# Nanobody substitutions against the Treponema 15 kDa lipoprotein

Target, the 15 kDa lipoprotein of Treponema: MVKRGRFALCLAVLLGACSFSSIPNGTYRATYQDFDENGWKDFLEVTFDGGKMVQVVYDYQHKEGRFKSQDADYHRVMYASSGIGPEKAFRELADALLEKGNPEMVDVVTGATVSSQSFRRLGRALLQSARRGEKEAIISR

Starting nanobody, numbered sequentially rather than by an antibody scheme: QLQLVESGGGLVQAGGSMRLSCAASRNVGSYVVGWHRQAPGKQRELVAKIYATSTAYADSVKGRFTISRDNTKNTVYLQMNSLKVEDTAVYYCAAFSPSGEDVYWGQGTQVTVSS

Folding the sequences together gives this model.
């Protein structure tokens, strides 16, 4: 009885070994536990379908609810100092991950080094959680 | 470029329900996607929008309409319940870059609510 249950469970686990080669379908999110000193925290959302990334969103949200990529004042200041605004930088990071499928292969976006580094860190956390079937990863700075 | 194709419109009795679909030709995750409508003799107005996990609605449709998305199909939906004659309009799907610099519109789909 128990031996047959163990064999059936082992067979089901062996058939489910696809967990090493696939991530369950759905949207996964990674973000930080705390806002930074300016009231922002970035987040990464990745949707998987059939083990492939099919949608990626990267942005910052302020504790008051606004998104950094929609903030005209932030755009003006960042563009003046770095030659790139948040909308373009975050879209480049998201599109690169969608194309490459691996956050470690996403290059730094020139003028957005801090976001590029945080993006990779969130990408690692997201994949670790997603491999466990966990929809959210919340990490410390 | 990004193409948006609306479907699901038609004729419905007041009190009925209808779901509109907006199929995007590629990934729109970095865009604010919304539904707008233009009733006869009126200006086009925002009905609902979605970006990441955030949604917003016009006051006239809150509690009756729901915007949602299926990221696996690059498709955004507008579920319209408790329809009123005043909801009669051409409904347009739109995708806006967050800065507003890039704007894409669909062709529109007619929704007609009969009394």
């Amino acid at each position: 009885m128990v031996k047959r249950g163990r064999f059936a469970l082992c067979l089901a686990v062996l058939l489910g070994a696809c967990s090493f080669s696939s991530i369950p379908n759905g949207t996964y999110r990674a973000t930080y536990q705390d806002f930074d000193e300016n009231g922002w925290k970035d987040f990464l959302e990745v949707t998987f379908d059939g083990g492939k990334m099919v949608q990626v969103v990267y942005d910052y949200q302020h504790k008051e609810g606004r998104f950094k990529s929609q903030d005209a004042d932030y755009h003006r200041v960042m563009y003046a100092s770095s030659g790139i605004g948040p909308e373009k930088a975050f879209r480049e990071l998201a599109d690169a991950l969608l194309e490459k499928g691996n956050p470690e292969m996403v290059d730094v976006v020139t003028g957005a080094t801090v976001s590029s580094q945080s993006f990779r860190r969130l990408g690692r956390a997201l994949l670790q959680s997603a491999r466990r079937g966990e929809k959210e990863a919340i990490i410390s700075r | 470029q990004l193409q948006l194709v609306e479907s699901g419109g038609g004729l419905v009795q007041a009190g009925g329900s209808m779901r509109l679909s907006c199929a995007a030709s590629r990934n729109v995750g970095s865009y604010v996607v919304g539904w707008h409508r233009q009733a006869p003799g009126k200006q086009r107005e925002l009905v609902a929008k979605i970006y990441a996990t955030s949604t917003a609605y016009a006051d006239s449709v809150k509690g009756r309409f729901t915007i949602s998305r299926d990221n696996t199909k690059n498709t955004v939906y507008l579920q319209m319940n408790s329809l009123k004659v005043e909801d009669t309009a051409v409904y347009y799907c739109a995708a806006f870059s967050p800065s507003g610099e890039d704007v894409y519109w669909g062709q529109g789909t007619q929704v007609t609510v009969s009394s």

All structures here are predicted, and every change in binding is computed from them rather than measured.

## The CDR2 and CDR1 loops

Problem: A mutant has methionine in place of Tyr51, a CDR2 residue that hydrogen-bonds to target Asp59 and rests against it and Phe67. Is it predicted to bind more tightly or more loosely than the parent sequence, meaning the best design so far?

Solution: Far more loosely, and the model cannot place it reliably. Methionine lacks both the ring and the hydroxyl, which probably anchor the loop.

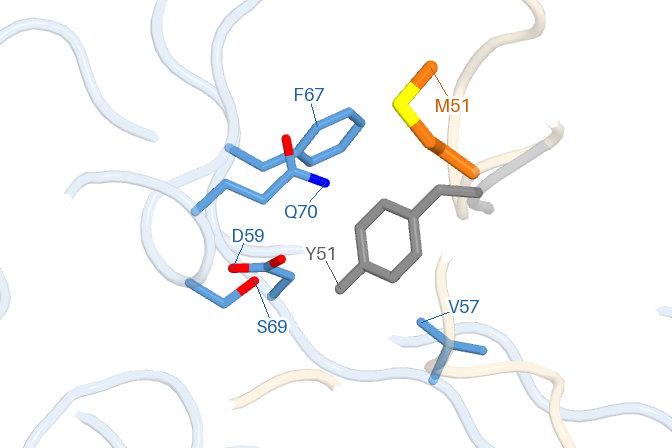
Methionine (orange) in place of Tyr51 (gray), with the mutant laid onto the parent's pose near target Asp59 and Phe67 (blue). In every panel, a dashed line is a polar contact in that particular model; a bond that most other predictions lack is treated as absent in the text.

Problem: In CDR2, Ala52 lies against target Phe43. How does a mutant with aspartate in place of Ala52 stack up against the parent sequence?

Solution: Far behind in predicted binding, with no dependable pose. A negative charge probably sits badly beside the target's nonpolar Phe43 and acidic Glu45.

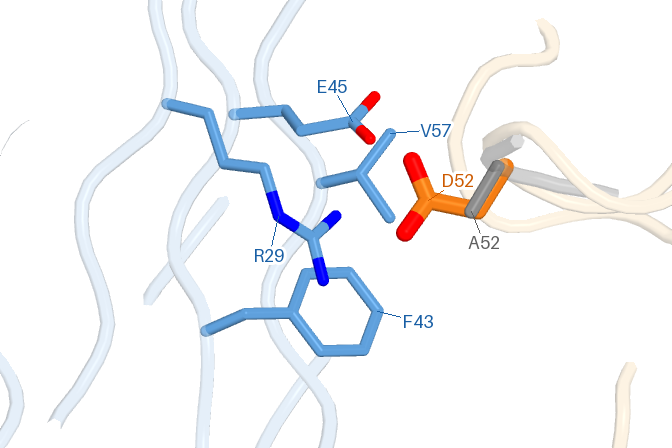
Aspartate in place of Ala52, laid onto the parent's pose near target Phe43 and Glu45.

Problem: In CDR1, Gly29 only grazes target Gln55, Val56 and Val57. What would you expect from isoleucine in place of Gly29?

Solution: Expect weaker binding. No convincing complex emerges, perhaps because the loop needs glycine's small size or flexibility beside this target strand.

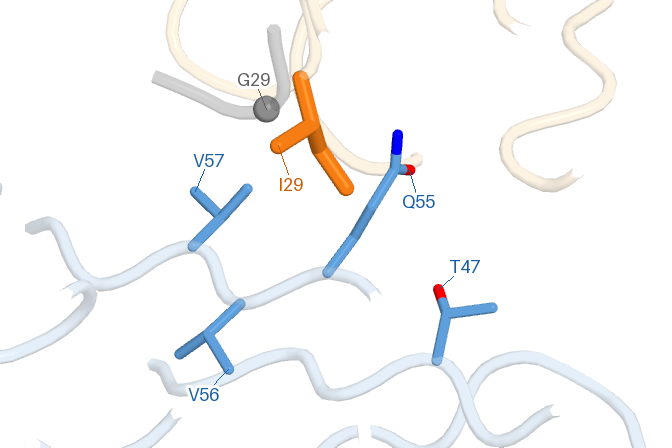
Isoleucine in place of Gly29, with target Gln55, Val56 and Val57.

Problem: Imagine glycine in place of Asn27, a CDR1 residue that touches target Gln55 and Leu98. How would affinity compare with that of the parent sequence?

Solution: Predicted affinity is comparable. Glycine just brushes target Gln55, suggesting that the asparagine's packing adds little.

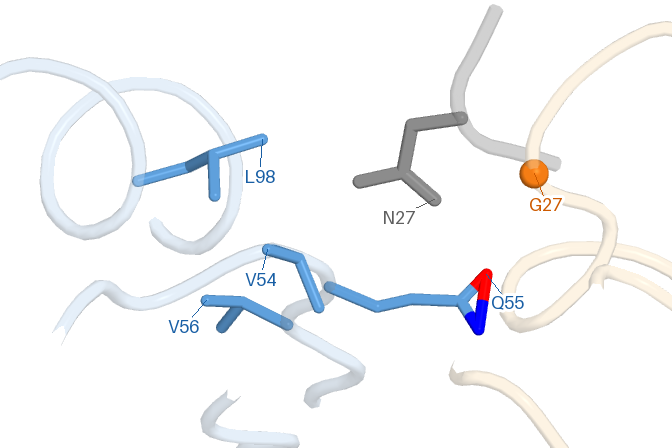
Glycine in place of Asn27, with target Gln55 and Leu98.

Problem: In CDR2, Ser54 rests on target Phe67. Does a mutant with leucine in place of Ser54 bind more tightly than the parent sequence?

Solution: No, predicted binding is weaker. The mutant's placement is uncertain, so its contacts offer no explanation.

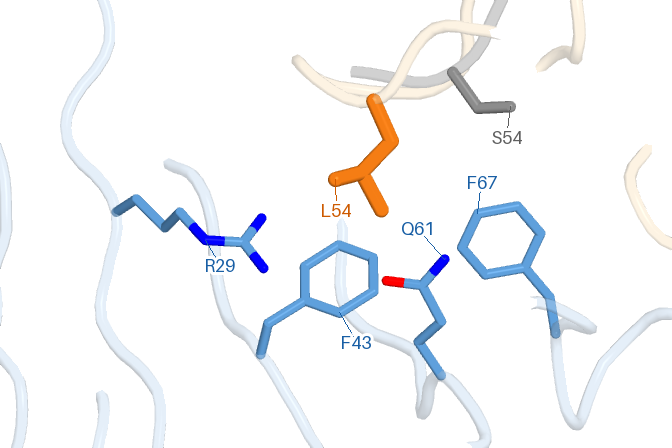
Leucine in place of Ser54, with target Phe43 and Phe67.

Problem: The same contact with target Phe67 is probed by tyrosine in place of Ser54. Is this mutant a tighter or a looser binder?

Solution: Neither; modelled affinity roughly matches the parent's. The tyrosine hydrogen-bonds to target Arg29 and Gln61 and also meets Phe43 and Phe67, while binder Thr53 gains a hydrogen bond to target Glu45. Why these additions bring no advantage is unclear, and Ser54 stays.

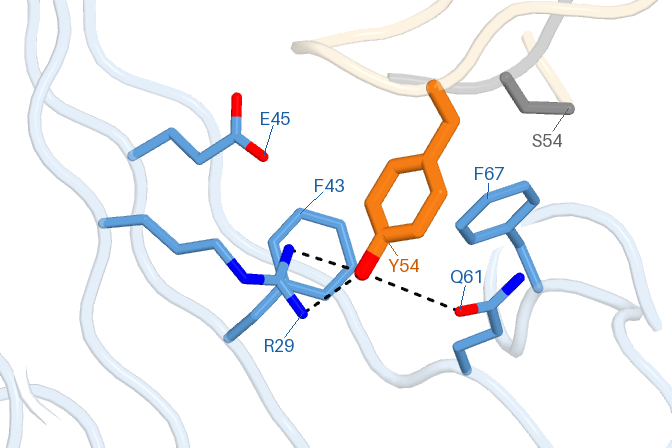
Tyrosine in place of Ser54, with target Arg29, Phe43, Gln61 and Phe67.

## CDR3 beside target Glu87

Problem: In CDR3, Pro98 sits against target Ser69 and Glu87. How does aspartate in place of Pro98 measure up to the parent sequence?

Solution: Roughly level in predicted binding. The aspartate's backbone hydrogen-bonds to target Glu87. Elsewhere, gains such as binder Tyr31 meeting target Arg91 may offset losses, including CDR2 contacts with target Phe43 and Phe67. The starting nanobody remains the parent sequence.

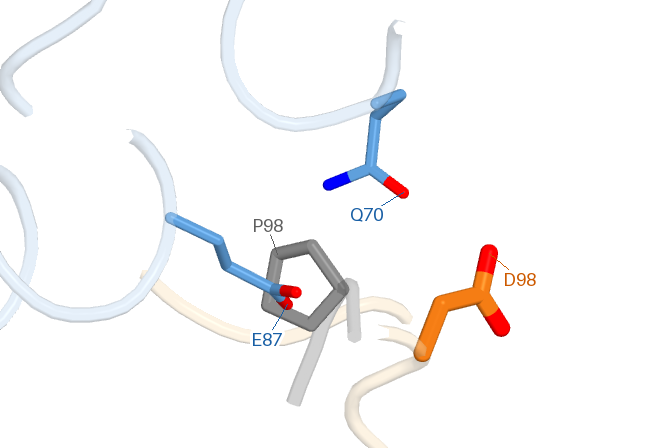
Aspartate in place of Pro98, with the parent laid onto the mutant's pose near target Gln70 and Glu87.

## Around target Phe43, Val57 and Phe67

Problem: What would you expect from tyrosine in place of Ala52, the small CDR2 residue touching target Phe43?

Solution: Expect stronger binding; this mutant becomes the parent sequence. The tyrosine spans target Arg29, Phe43, Glu45 and Phe67, and a ring with a polar tip plausibly suits this mix of aromatic and charged groups. Binder Asn27, Asn71 and Asn74 also gain hydrogen bonds, while Ser99 loses one.

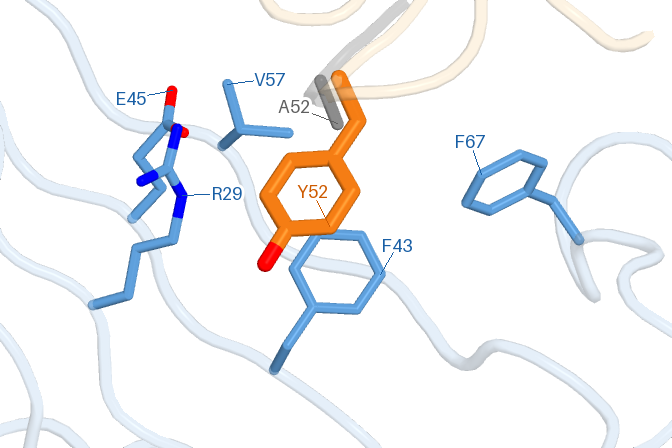
Tyrosine in place of Ala52, with target Arg29, Phe43, Glu45 and Phe67.

Problem: In CDR1, Ser30 contacts target Arg91. Imagine a mutant differing from the parent sequence only by methionine in place of Ser30. How would its affinity compare?

Solution: Predicted affinity is higher, and the substitution is carried forward. Methionine reaches Val57 and Tyr58 on a target strand and Phe90, Arg91 and Ala94 on a target helix. Its long, flexible side chain probably buries nonpolar surface that serine cannot reach.

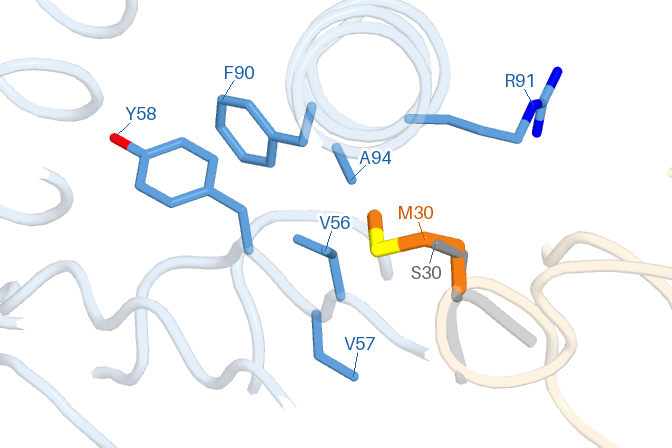
Methionine in place of Ser30, with target Val57, Tyr58, Phe90, Arg91 and Ala94.

Problem: With Met30 and Tyr52 in the parent sequence, binder Ser54 only skims target Phe67. Does leucine in place of Ser54 tighten binding here?

Solution: No, predicted binding is essentially unchanged. Leucine settles against target Phe67, but binder Arg69 loses its salt bridge to target Glu45, and binder Asn71 its hydrogen bond to target Thr27. The same substitution sets the starting nanobody back, so its effect seems to depend on the surrounding sequence.

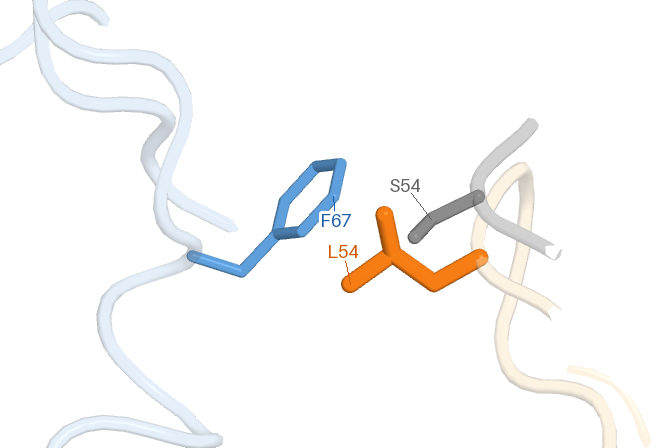
Leucine in place of Ser54, with target Phe67.

Problem: At that same light contact with target Phe67, does asparagine in place of Ser54 make a tighter or a looser binder?

Solution: Neither, by prediction. Asparagine also leans on target Phe67, and binder Asn71 again loses its bond to target Thr27. Extra contact from position 54 appears to be worth little, and serine remains.

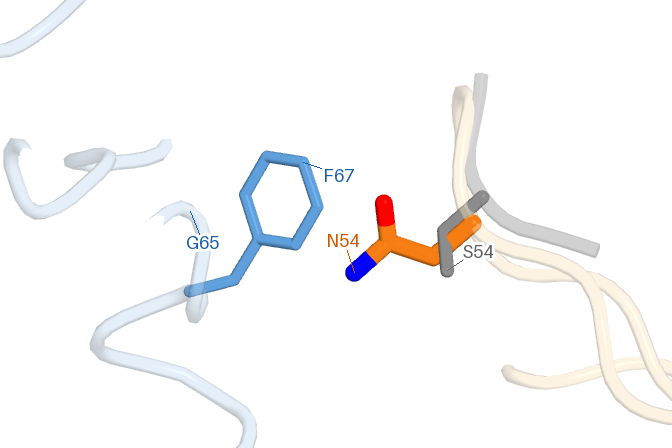
Asparagine in place of Ser54, with target Gly65 and Phe67.

Problem: Binder Tyr52 now hydrogen-bonds to target Arg29 and Glu45 and lies against Phe43, Glu45 and Phe67. How does arginine in place of Tyr52 stack up against the parent sequence?

Solution: Behind it in predicted binding. Arginine still touches both phenylalanines and forms a salt bridge with target Glu45, but binder Arg69 loses its own bridge to that residue. The hydrogen bond to target Arg29 also goes. A neutral ring probably fits better than a positive charge between these oppositely charged target residues.

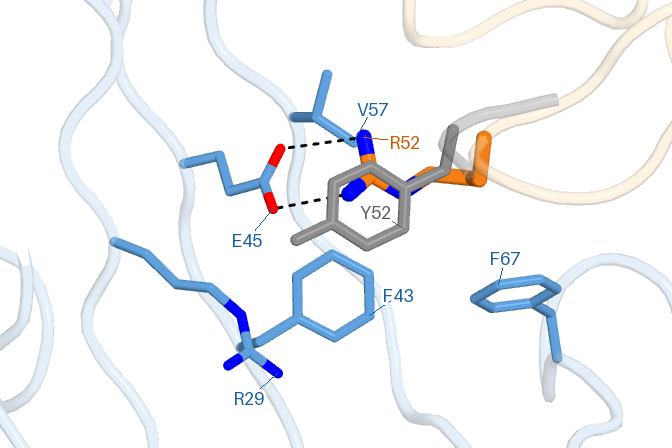
Arginine in place of Tyr52, with target Arg29, Phe43, Glu45 and Phe67.

## CDR1 along the target's strand and helix

Problem: Binder Met30 nestles among target Val57, Tyr58, Phe90, Arg91 and Ala94. What would you expect from asparagine in place of Met30?

Solution: Expect weaker binding. Asparagine still touches target Val57 and Arg91 and hydrogen-bonds to the backbone of Tyr58, but no longer reaches Phe90 or Ala94. The polar bond apparently cannot repay the lost hydrophobic packing.

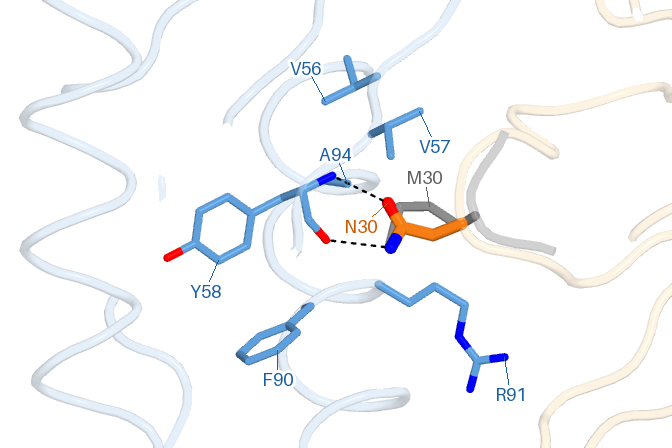
Asparagine in place of Met30, with target Val57, Tyr58, Phe90, Arg91 and Ala94.

Problem: Picture leucine in place of Gly29, the CDR1 residue that lightly touches target Gln55 and Val57. How would affinity compare with that of the parent sequence?

Solution: Computed affinity is far lower. Leucine makes fuller contact with both residues, yet binder Asn27 leaves target Leu98, and the salt bridge from binder Arg69 to target Glu45 breaks. As with isoleucine, added bulk or reduced flexibility probably disturbs how the nanobody sits.

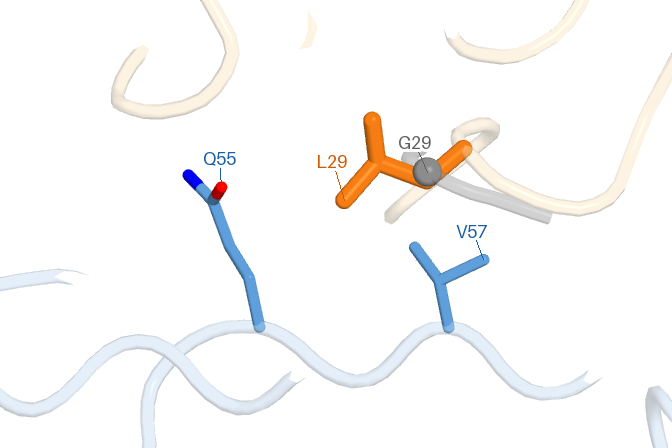
Leucine in place of Gly29, with target Gln55 and Val57.

Problem: Binder Asn27 contacts target Gln55 and Leu98 and now hydrogen-bonds to the backbone of Val56. Does a mutant with leucine in place of Asn27 bind more tightly?

Solution: No, modelled binding is about the same, and Asn27 stays. Leucine lies against Asp95 and Leu98 of the target helix, and binder Arg26 gains a salt bridge to target Asp95. These gains may be balanced by lost hydrogen bonds, including the one to target Val56.

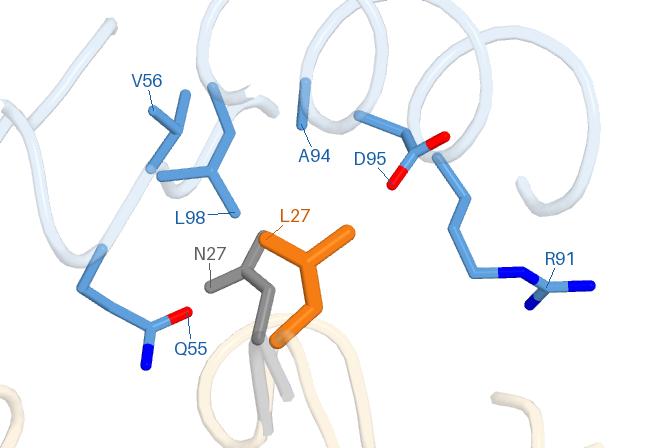
Leucine in place of Asn27, with target Gln55, Val56, Asp95 and Leu98.

## CDR3 and CDR2 near target Gln70 and Phe67

Problem: Binder Pro98 now rests against target Gln70 and Glu87. Is a mutant with phenylalanine in place of Pro98 a tighter or a looser binder?

Solution: Tighter, by prediction, and it becomes the parent sequence. Phenylalanine covers target Gln70 and Ala72, while its backbone hydrogen-bonds to target Glu87. Aspartate makes that backbone bond without benefit in the starting nanobody, so the ring's packing is the likelier cause. Binder Asp102 also no longer sits close to the like-charged target Glu87, which may help.

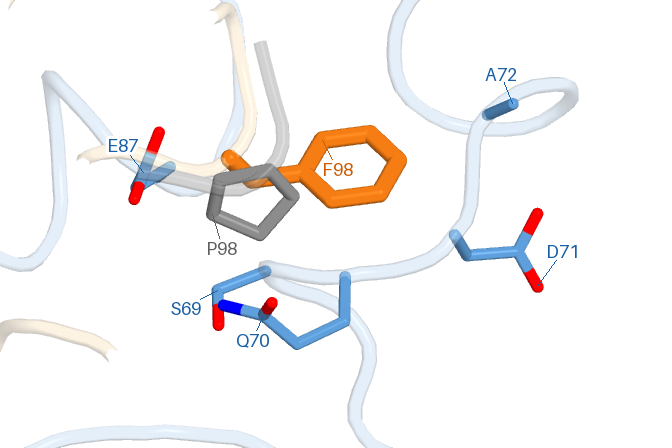
Phenylalanine in place of Pro98, with target Gln70, Ala72 and Glu87.

Problem: Binder Tyr52 hydrogen-bonds to target Arg29 and Glu45 and contacts Phe43, Glu45, Val57 and Phe67. How does alanine in place of Tyr52 fare against the parent sequence?

Solution: It falls behind in predicted binding, so tyrosine stays. Alanine keeps only the contact with target Phe67, and binder Arg69 loses its salt bridge to target Glu45. The tyrosine's reach and hydrogen bonds seem to matter even with binder Met30 and Phe98 present.

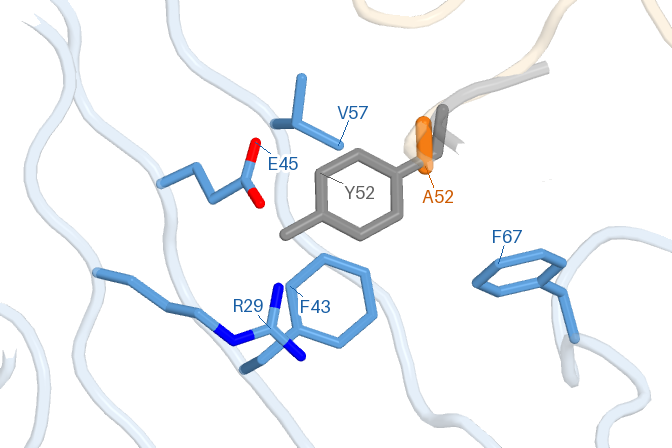
Alanine in place of Tyr52, with target Arg29, Phe43, Glu45, Val57 and Phe67.

## The whole interface

The best design has methionine in place of Ser30, tyrosine in place of Ala52 and phenylalanine in place of Pro98. Its predicted binding is far better than that of the starting nanobody, and its interface is modelled with confidence.

Its sequence: QLQLVESGGGLVQAGGSMRLSCAASRNVGMYVVGWHRQAPGKQRELVAKIYYTSTAYADSVKGRFTISRDNTKNTVYLQMNSLKVEDTAVYYCAAFSFSGEDVYWGQGTQVTVSS

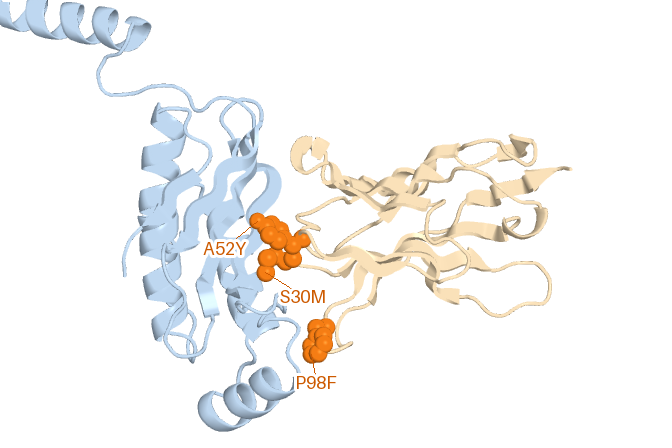
The whole final complex, with the target pale blue, the nanobody pale orange and the substituted Met30, Tyr52 and Phe98 as orange spheres.

The predictions favor large, uncharged side chains at particular sites in each loop. In CDR1, position 30 suits a long hydrophobic residue that spans from target Val57 and Tyr58 to Phe90 and Ala94. In CDR2, positions 51 and 52 suit tyrosines, which pair packing against the target's phenylalanines with hydrogen bonds: binder Tyr51 to target Asp59 and Ser69, and binder Tyr52 to target Arg29 and Glu45. In CDR3, position 98 suits an aromatic ring against target Gln70 and Ala72. The nanobody's framework also takes part, notably through Arg69 bridging to target Glu45, though no mutant tests this directly.

Binder positions 27 and 54 offer no predicted gain from the residues tried, even when contacts are added. The predictions argue against bulk in place of Gly29, a short polar residue at binder position 30, methionine in place of Tyr51, and a charged or very small residue at binder position 52.